# Fitting a nanobody to a STAS domain

A protein surface that mixes greasy and polar side chains poses an awkward problem: a binder must cover the hydrocarbon without stripping water from polar groups that then find no partner. The target here was a STAS domain-containing protein from Sporomusaceae. Its site spans helices and neighboring strands, with leucines and tyrosines lying among serine, glutamine and glutamate residues.

Target sequence: MSILVKSDFEQVHINIGGDVCQEHIEFLKNKMLDHLQYGYRRIVLNLNAVGSCHAHALAMLSYVQYRMLTCDGELIIEDEQGIMEELVQA

Starting nanobody (VHH): QVQLVESGGGLVQAGGSLRLSCAASGSISRGILMGWYRQAPGKERELVAAIDSVFNIPYYADSVKGRFTISRDNAKNTVYLQMNSLKPEDTAVYYCAAFSFRTNETYWGQGTQVTVSS

Here is the predicted structure of the unmutated complex.
């Protein structure tokens, strides 16, 4: 798993590449929650370069979305390949 | 498009119970987070409970933990909120909401009034 983080004045962009395995999920969760704690209220997670993704990533993203919503923030998923939709159907 | 329809609100005495339902229609796919917000007059809306569509993991605001239970019937695209031990401070309009990772959109219901008398 590769990760690139870019912040601008209003939001954080997190670009993930490669495979998201079970052992990466806690790290990715904490990365997003750290930005929320710092004060960002919009996180854009780009999954367009992800090849495969462990199913527990869905539960993790749901939790992060819940945490964002409690702070009136938003988690935006960019997923043109439809990796998340495929996980739901699998 | 997607529609969310709430039902089950009403007037109840303190200590009583109500069960809210939220039926979703349209193209809501799996992989979304559904939940309930509430808004009392003159207050900001607050998230009360949420549940994911994959593992049905529930999340609760501290103010309702132990009293409210959220559940989901994925086959019917319906979310329920069982509200027990109701207090006057639970009085609010309750809104169903759905958050889609696929579209990055938030869908809202029209709201259902819950009134708890002392």
């Amino acid at each position: 798993m590769s990760i690139l983080v870019k912040s601008d004045f209003e939001q954080v962009h997190i670009n993930i590449g490669g495979d998201v395995c079970q052992e990466h999920i806690e790290f990715l969760k904490n990365k997003m929650l750290d930005h929320l704690q710092y004060g960002y209220r919009r996180i854009v997670l780009n999954l367009n370069a992800v090849g495969s993704c462990h199913a527990h990533a869905l539960a993790m993203l749901s939790y992060v979305q819940y945490r964002m919503l409690t702070c009136d923030g938003e988690l935006i998923i960019e997923d043109e390949q439809g990796i998340m939709e495929e996980l739901v159907q699998a | 498009q997607v529609q969310l329809v709430e039902s089950g609100g009403g007037l109840v005495q303190a200590g009583g119970s109500l069960r809210l339902s939220c039926a979703a229609s349209g193209s809501i796919s799996r992989g979304i987070l559904m939940g309930w917000y509430r808004q009392a007059p003159g207050k900001e809306r607050e998230l009360v409970a949420a549940i994911d569509s994959v593992f049905n993991i529930p999340y609760y605001a501290d103010s309702v933990k132990g009293r409210f239970t959220i559940s989901r019937d994925n086959a019917k695209n319906t979310v329920y909120l069982q509200m027990n031990s109701l207090k006057p401070e639970d009085t609010a309009v309750y809104y169903c909401a759905a958050f889609s990772f696929r579209t990055n959109e938030t869908y809202w219901g029209q709201g259902t009034q819950v009134t708890v008398s002392s």

Numbering runs sequentially along each chain, not by an antibody scheme, and CDR1 to CDR3 are the nanobody's binding loops. All structures and outcomes were computed, not measured at the bench. Each variant was built from, and compared with, the parent sequence, meaning the best design up to that point. Mutations always refer to the binder.

## 1. p.Leu33Ile/p.Ala50Arg

This variant, altered in CDR1 and CDR2, ranked far lower than the parent sequence. Binder Leu33 had rested against target Gln65 and Tyr66, with binder Ala50 also touching Tyr66. The variant could not be placed reliably. A long, charged arginine may have been hard to fit where a methyl group had met the ring.

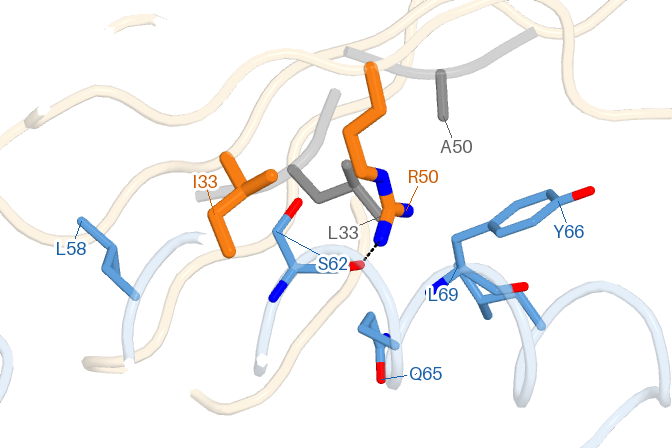
p.Leu33Ile/p.Ala50Arg near target Gln65 and Tyr66, with old side chains gray, new ones orange and target residues blue. Only one of the repeated predictions is pictured each time, with dashes for its possible hydrogen bonds; only those that persist from model to model count as bonds in the text.

## 2. p.Arg30Leu/p.Tyr59Leu

Placing leucines in CDR1 and CDR2 was computed to be highly unfavorable. Binder Arg30 had lain against target Val88 and hydrogen-bonded to its backbone, while binder Tyr59 had met target Tyr63 and Tyr66. No dependable pose emerged. Leucine's side chain cannot form such a bond, although either mutation could have been responsible.

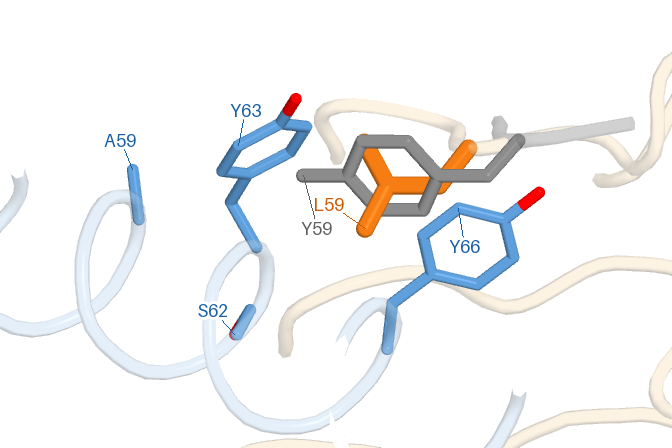
p.Tyr59Leu beside target Tyr63 and Tyr66.

## 3. p.Phe55Ile/p.Tyr59Ile

With isoleucine replacing these CDR2 aromatics, a much weaker binder was expected. Binder Ile55 kept the contacts with target His56 and Ala59, but binder Ile59 traded target Tyr66 for Ser62 while still touching Tyr63. Hydrogen bonds from binder Arg30 to target Val88, and from the binder's Tyr60 backbone to target Tyr66, disappeared. New packing elsewhere apparently did not compensate.

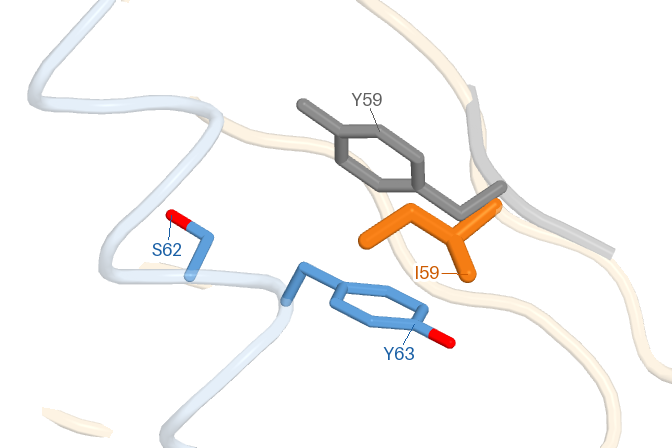
p.Tyr59Ile near target Ser62 and Tyr63, with the old binder laid onto the new pose.

## 4. p.Phe55Asn/p.Phe101Arg

By the model, this CDR2 and CDR3 variant was far less likely to bind. Binder Phe55 had covered target His56 and Ala59, and binder Phe101 had reached Leu61 on a target helix and Ile77 on a strand. The binding arrangement became uncertain. Putting a charge against that hydrocarbon patch was plausibly costly.

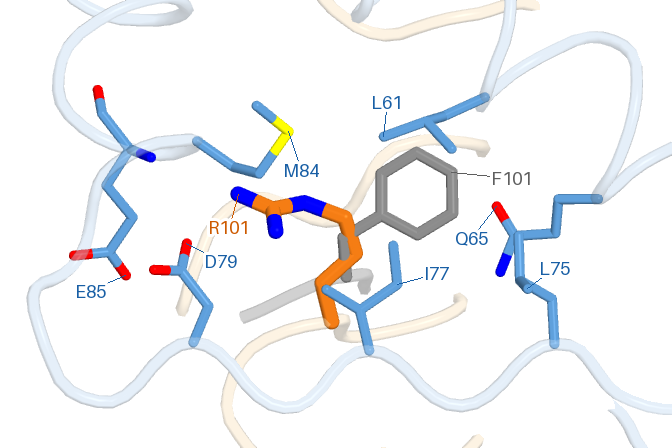
p.Phe101Arg near target Leu61 and Ile77.

## 5. p.Ala50Leu/p.Phe55Gly

These CDR2 mutations were predicted to destabilize the complex. Binder Leu50 still touched target Tyr66, but binder Gly55, lacking a side chain, lost hold of target His56 and Ala59. The nanobody shifted, giving up the hydrogen bonds of its Arg30 and Tyr60. Extra bulk at one position or missing bulk at the other could have moved it.

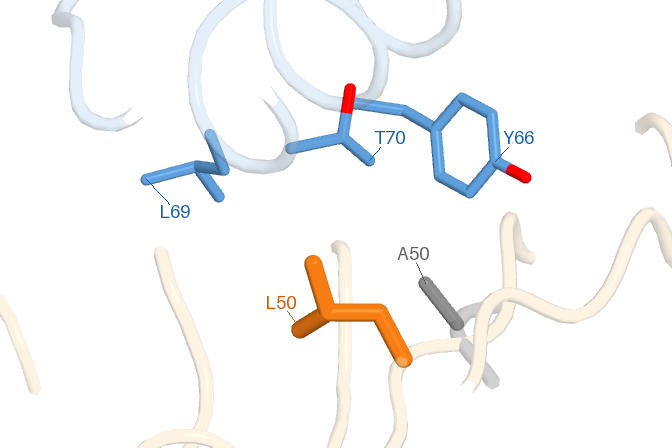
p.Ala50Leu beside target Tyr66 and Leu69.

## 6. p.Tyr59Lys/p.Phe99Ile

The ranking fell sharply with this pair in CDR2 and CDR3. Binder Tyr59 had leaned on target Tyr63 and Tyr66, whereas binder Phe99 had only grazed target Gln65. The model settled on no convincing complex. Lysine may have been a poor partner for the tyrosines, but its effect was not isolated.

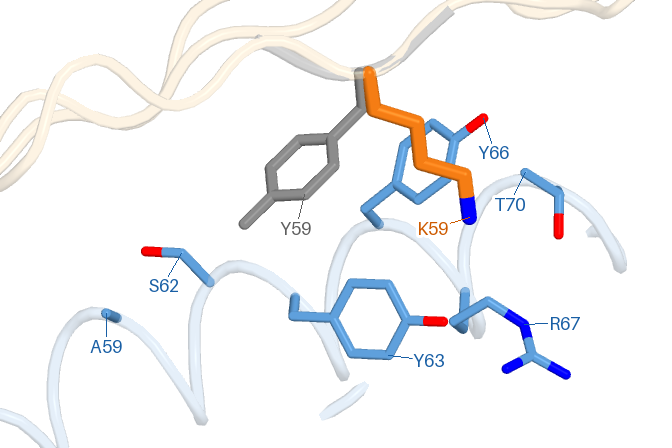
p.Tyr59Lys near target Tyr63 and Tyr66, with the variant laid onto the earlier design's pose.

## 7. p.Tyr59Ser/p.Phe99Leu

Serine and leucine at the same positions were computed to be strongly unfavorable. Again there was no trustworthy pose. Serine may have been too short to reach target Tyr63 and Tyr66, while the effect of removing the binder's Phe99 ring near target Gln65 remained unclear.

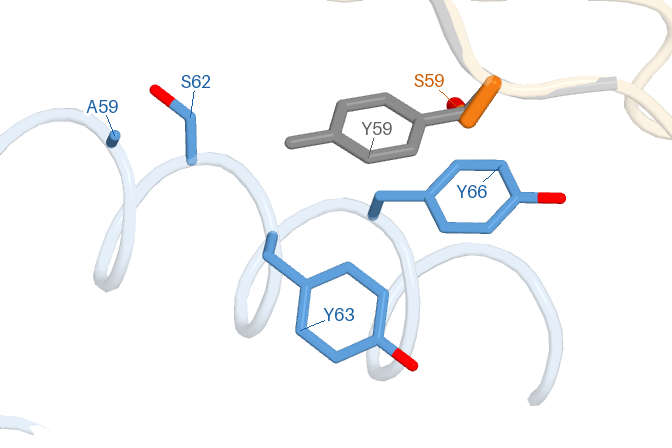
p.Tyr59Ser near target Tyr63 and Tyr66, with the variant overlaid on the earlier design's pose.

## 8. p.Asp52Asn/p.Val54Ala/p.Asn104Arg

This combination ranked far below the parent sequence. In CDR2, binder Asp52 had brushed target Ser62, and binder Val54 had touched target Leu58. In CDR3, binder Asn104 had lain along target Ile76 and Ile77, hydrogen-bonding to the latter's backbone. The variant's placement was unresolved, but arginine probably could not reproduce the short amide's fit against the strand.

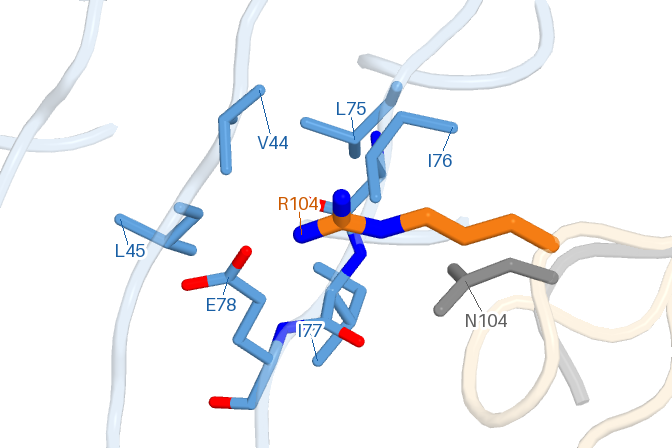
p.Asn104Arg near target Ile76 and Ile77, with the variant laid onto the earlier design's pose.

## 9. p.Ala50Tyr/p.Phe99Leu

A far weaker binder was expected from these CDR2 and CDR3 mutations. They put a large ring where binder Ala50 had met target Tyr66 and trimmed the binder side chain that skimmed target Gln65. No reliable pose was found. Arginine, leucine and tyrosine at position 50 had now all accompanied losses, suggesting limited room there.

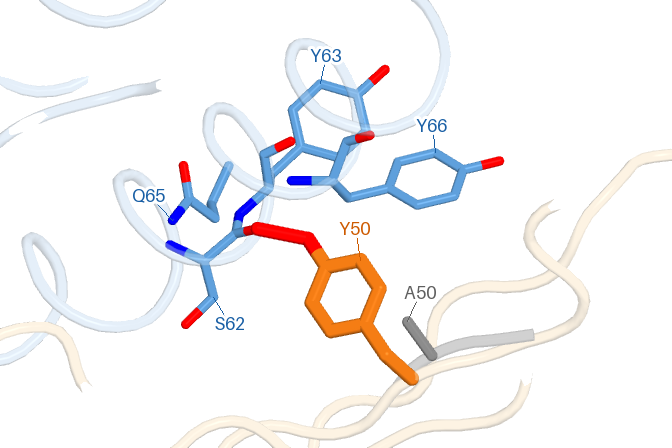
p.Ala50Tyr beside target Gln65 and Tyr66.

## 10. p.Ile32Asn/p.Tyr59Asn/p.Arg102Leu

With a mutation in each CDR, this variant ranked higher and became the parent sequence. Binder position 32 made no lasting target contact before or after. Binder Asn59 kept the contacts with target Tyr63 and Tyr66, so a ring was not essential there. Binder Leu102 retained arginine's packing against target Glu85 and added Met84, while binder Phe101 gained target Leu58 and Met84.

Better nonpolar coverage around the methionine is a reasonable explanation, though no single mutation can take the credit. The contacts did not explain why asparagine was tolerated at position 59 when other replacements had accompanied losses.

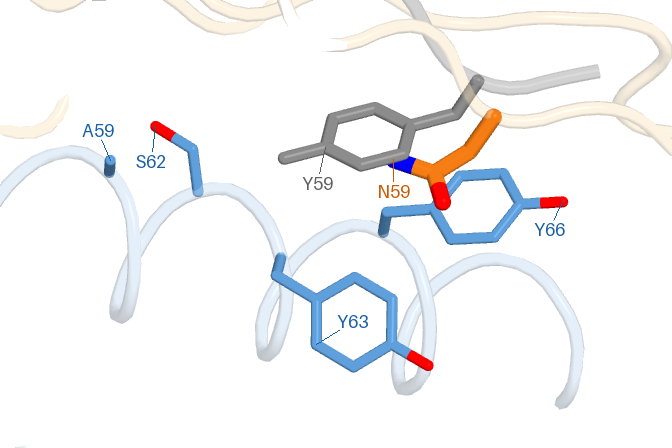
p.Tyr59Asn beside target Tyr63 and Tyr66.

## 11. p.Gly31Asn/p.Phe101Asp

The model judged this variant much less likely to bind. Binder Gly31 in CDR1 had just reached target Val88. In the new parent sequence, Phe101 in CDR3 had nestled among target Leu58, Leu61, Ser62, Gln65 and Met84. The variant had no well-defined pose, consistent with the cost of burying a carboxylate in largely nonpolar surroundings.

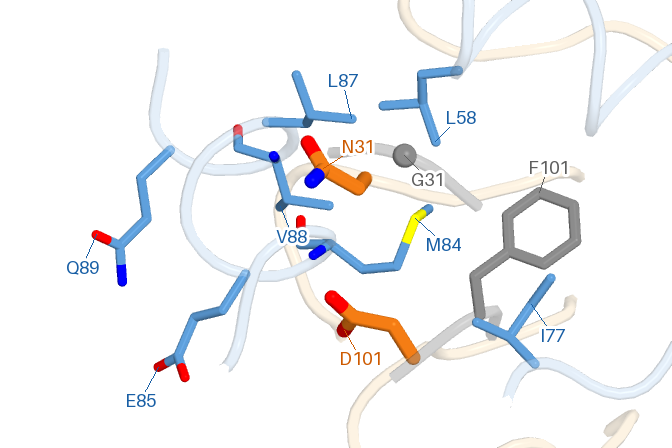
p.Phe101Asp/p.Gly31Asn near target Leu58, Met84 and Val88, with the variant laid onto the earlier design's pose.

## 12. p.Leu33Met/p.Phe101Ser

Methionine in CDR1 with serine in CDR3 was predicted to destabilize the complex severely. Binder Ser101 only brushed target Ser62 and Gln65, leaving the phenylalanine's nonpolar partners behind. Binder Met33 kept target Tyr66 but exchanged Gln65 for Ser62 and Tyr63. The pose shifted, and target Tyr66 lost its contacts with binder Asn59 and Tyr60. Serine was probably too small and polar to anchor the loop.

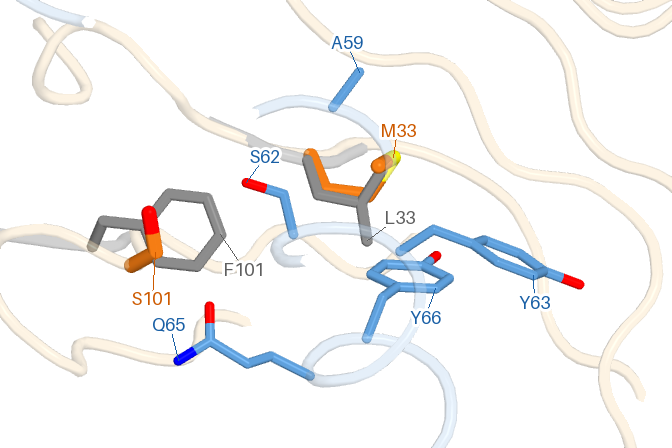
p.Phe101Ser/p.Leu33Met near target Ser62, Gln65 and Tyr66, with the old binder laid onto the new pose.

## 13. p.Asp52Tyr/p.Phe55Leu/p.Phe101Trp

These mutations were computed to be very unfavorable. They enlarged binder Asp52 beside target Ser62, removed the CDR2 ring from target His56 and Ala59, and enlarged the CDR3 ring against target Leu58, Leu61 and Met84. Without a credible pose, crowding remained only a possible explanation.

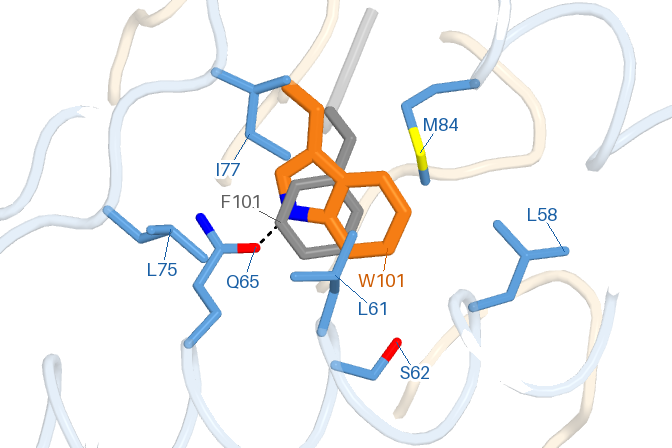
p.Phe101Trp among target Leu58, Leu61 and Met84.

## 14. p.Phe99Ile/p.Phe101Leu

Replacing these CDR3 rings with aliphatic side chains was expected to give a much stronger binder, and the variant became the parent sequence. Binder Phe99 had by then packed against target Gln65, whereas Ile99 only grazed Gln65 and Leu69. Binder Leu101 kept target Leu61 and Gln65, gave up Leu58, Ser62 and Met84, and reached Ile77.

Target Gln65 gained hydrogen bonds from binder Asn104 and the binder's Ser100 backbone, although Asn104 lost its bond to target Ile77. Smaller side chains may have let the loop settle around the glutamine. Since p.Phe99Ile had also appeared in the much lower-ranked variant 6, it did not ensure a gain by itself.

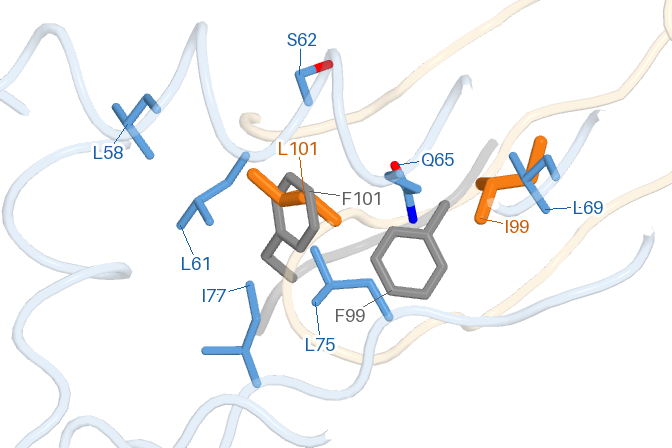
p.Phe101Leu/p.Phe99Ile near target Leu61, Gln65, Leu69 and Ile77.

## 15. p.Ser100Gly/p.Asn104Arg

This CDR3 pair ranked lower than the parent sequence. Binder Gly100 preserved the backbone hydrogen bond to target Gln65. Binder Arg104 abandoned asparagine's bonds to target Gln65 and the Leu75 backbone, forming a salt bridge with target Glu74 while approaching the like charge of target Arg42. The salt bridge apparently did not repay those costs, and glycine may also have loosened the loop.

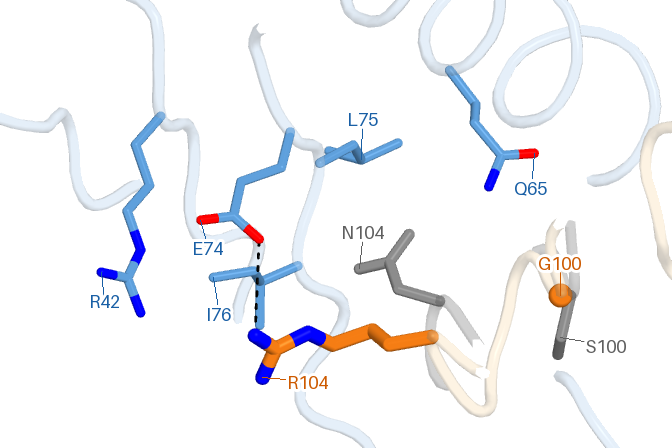
p.Asn104Arg/p.Ser100Gly near target Arg42, Gln65, Glu74 and Leu75.

## 16. p.Gly31Ile/p.Val54Ala/p.Asn59Tyr

Binding was much less likely, by the model, after these CDR1 and CDR2 mutations. Binder Ala54 still touched target Leu58, and the restored binder Tyr59 still met target Tyr63 and Tyr66. Binder Ile31 lost glycine's faint contact with target Val88. Binder Arg30 left target Val88 and Gln89 for a salt bridge with Glu85, and binder Ser100 lost its bond to target Gln65. These indirect changes may explain the decline.

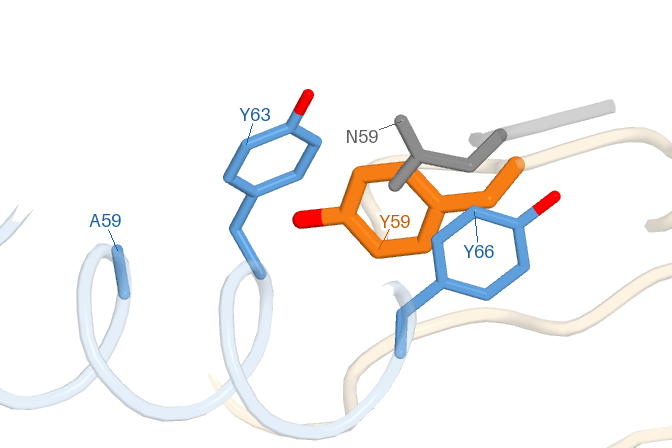
p.Asn59Tyr beside target Tyr63 and Tyr66.

## 17. p.Asp52Gly/p.Ser100Asp/p.Leu101Trp

A large destabilization was predicted for this variant. In CDR2, binder Gly52 skimmed target Ser62, as aspartate had. In CDR3, binder Trp101 kept target Leu61 and Ile77 and added Leu58 and Ser62, but left Gln65. Binder positions 100 and 104 lost their hydrogen bonds to that glutamine, and binder Leu102 lost target Met84. The bulky ring or the new charge may have displaced the loop.

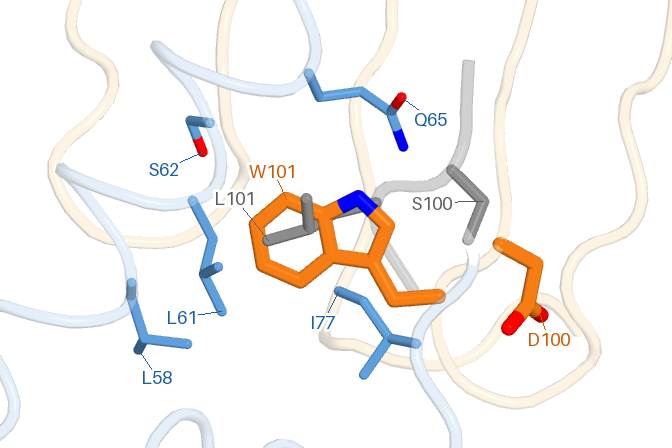
p.Leu101Trp/p.Ser100Asp near target Leu61, Gln65 and Ile77.

## 18. p.Asp52Asn/p.Thr103Gly/p.Glu105Asp

These changes in CDR2 and CDR3 ranked far lower. Binder Asn52 turned a glancing contact with target Ser62 into a hydrogen bond, while binder positions 103 and 105 stayed clear of the target. However, binder Asn104, between them, lost its bonds to target Gln65 and Leu75, and binder Asn59 lost target Tyr63. Residues outside the interface may have mattered by shaping the loop.

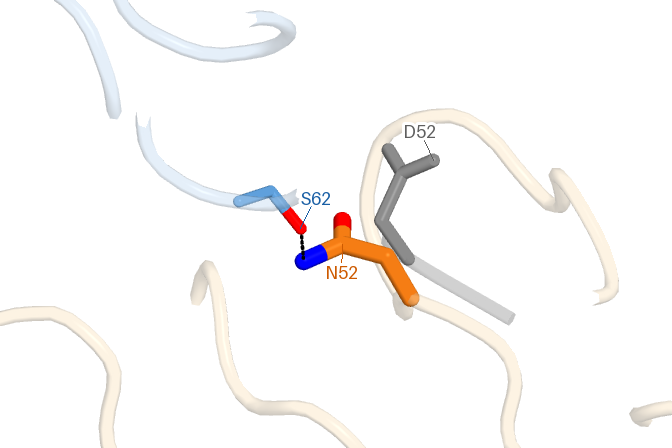
p.Asp52Asn beside target Ser62.

## What this target wants from a binder

The best design was variant 14, which carried p.Ile32Asn/p.Tyr59Asn/p.Phe99Ile/p.Phe101Leu/p.Arg102Leu. It ranked far higher than the starting nanobody, and its interface was predicted with confidence.

Final sequence: QVQLVESGGGLVQAGGSLRLSCAASGSISRGNLMGWYRQAPGKERELVAAIDSVFNIPNYADSVKGRFTISRDNAKNTVYLQMNSLKPEDTAVYYCAAISLLTNETYWGQGTQVTVSS

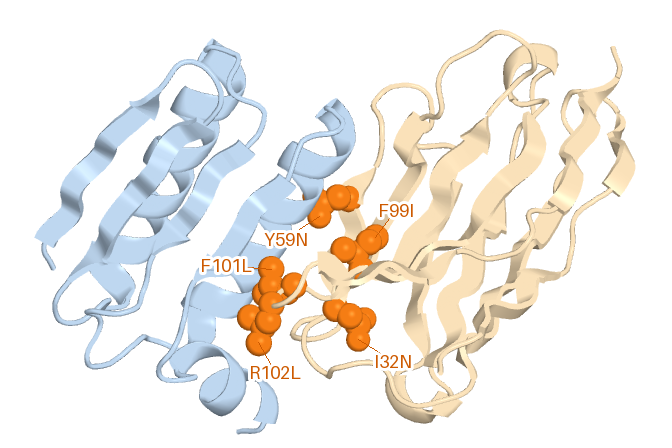
The final complex, with the target pale blue, the binder pale orange and side chains that differ from the start as orange spheres.

Because mutations always came in groups, the preferences at individual positions are inferences. In CDR3, the predictions favor medium-sized aliphatic side chains: Leu101 against target Leu61 and Ile77, Leu102 against target Met84 and Glu85, and Ile99 at the edge of the contact. They also favor hydrogen bonds to target Gln65 from the binder's Ser100 backbone and Asn104, whose short amide bonds to the target's Leu75 backbone as well.

Around target Tyr66, the predictions favor keeping binder Leu33, Leu47, a small Ala50, Asn59 and the backbone hydrogen bond from Tyr60. Elsewhere they favor nonpolar binder Val54 and Phe55 against target Leu58 and Ala59, and binder Arg30 against target Val88 and Gln89.

The predictions disfavor charged, tiny or oversized side chains at binder position 101, bulk at 50, arginine at 104, and replacing Asp52 or Phe55. Above all, they disfavor gaining a salt bridge or extra packing at the expense of the hydrogen bonds around target Gln65.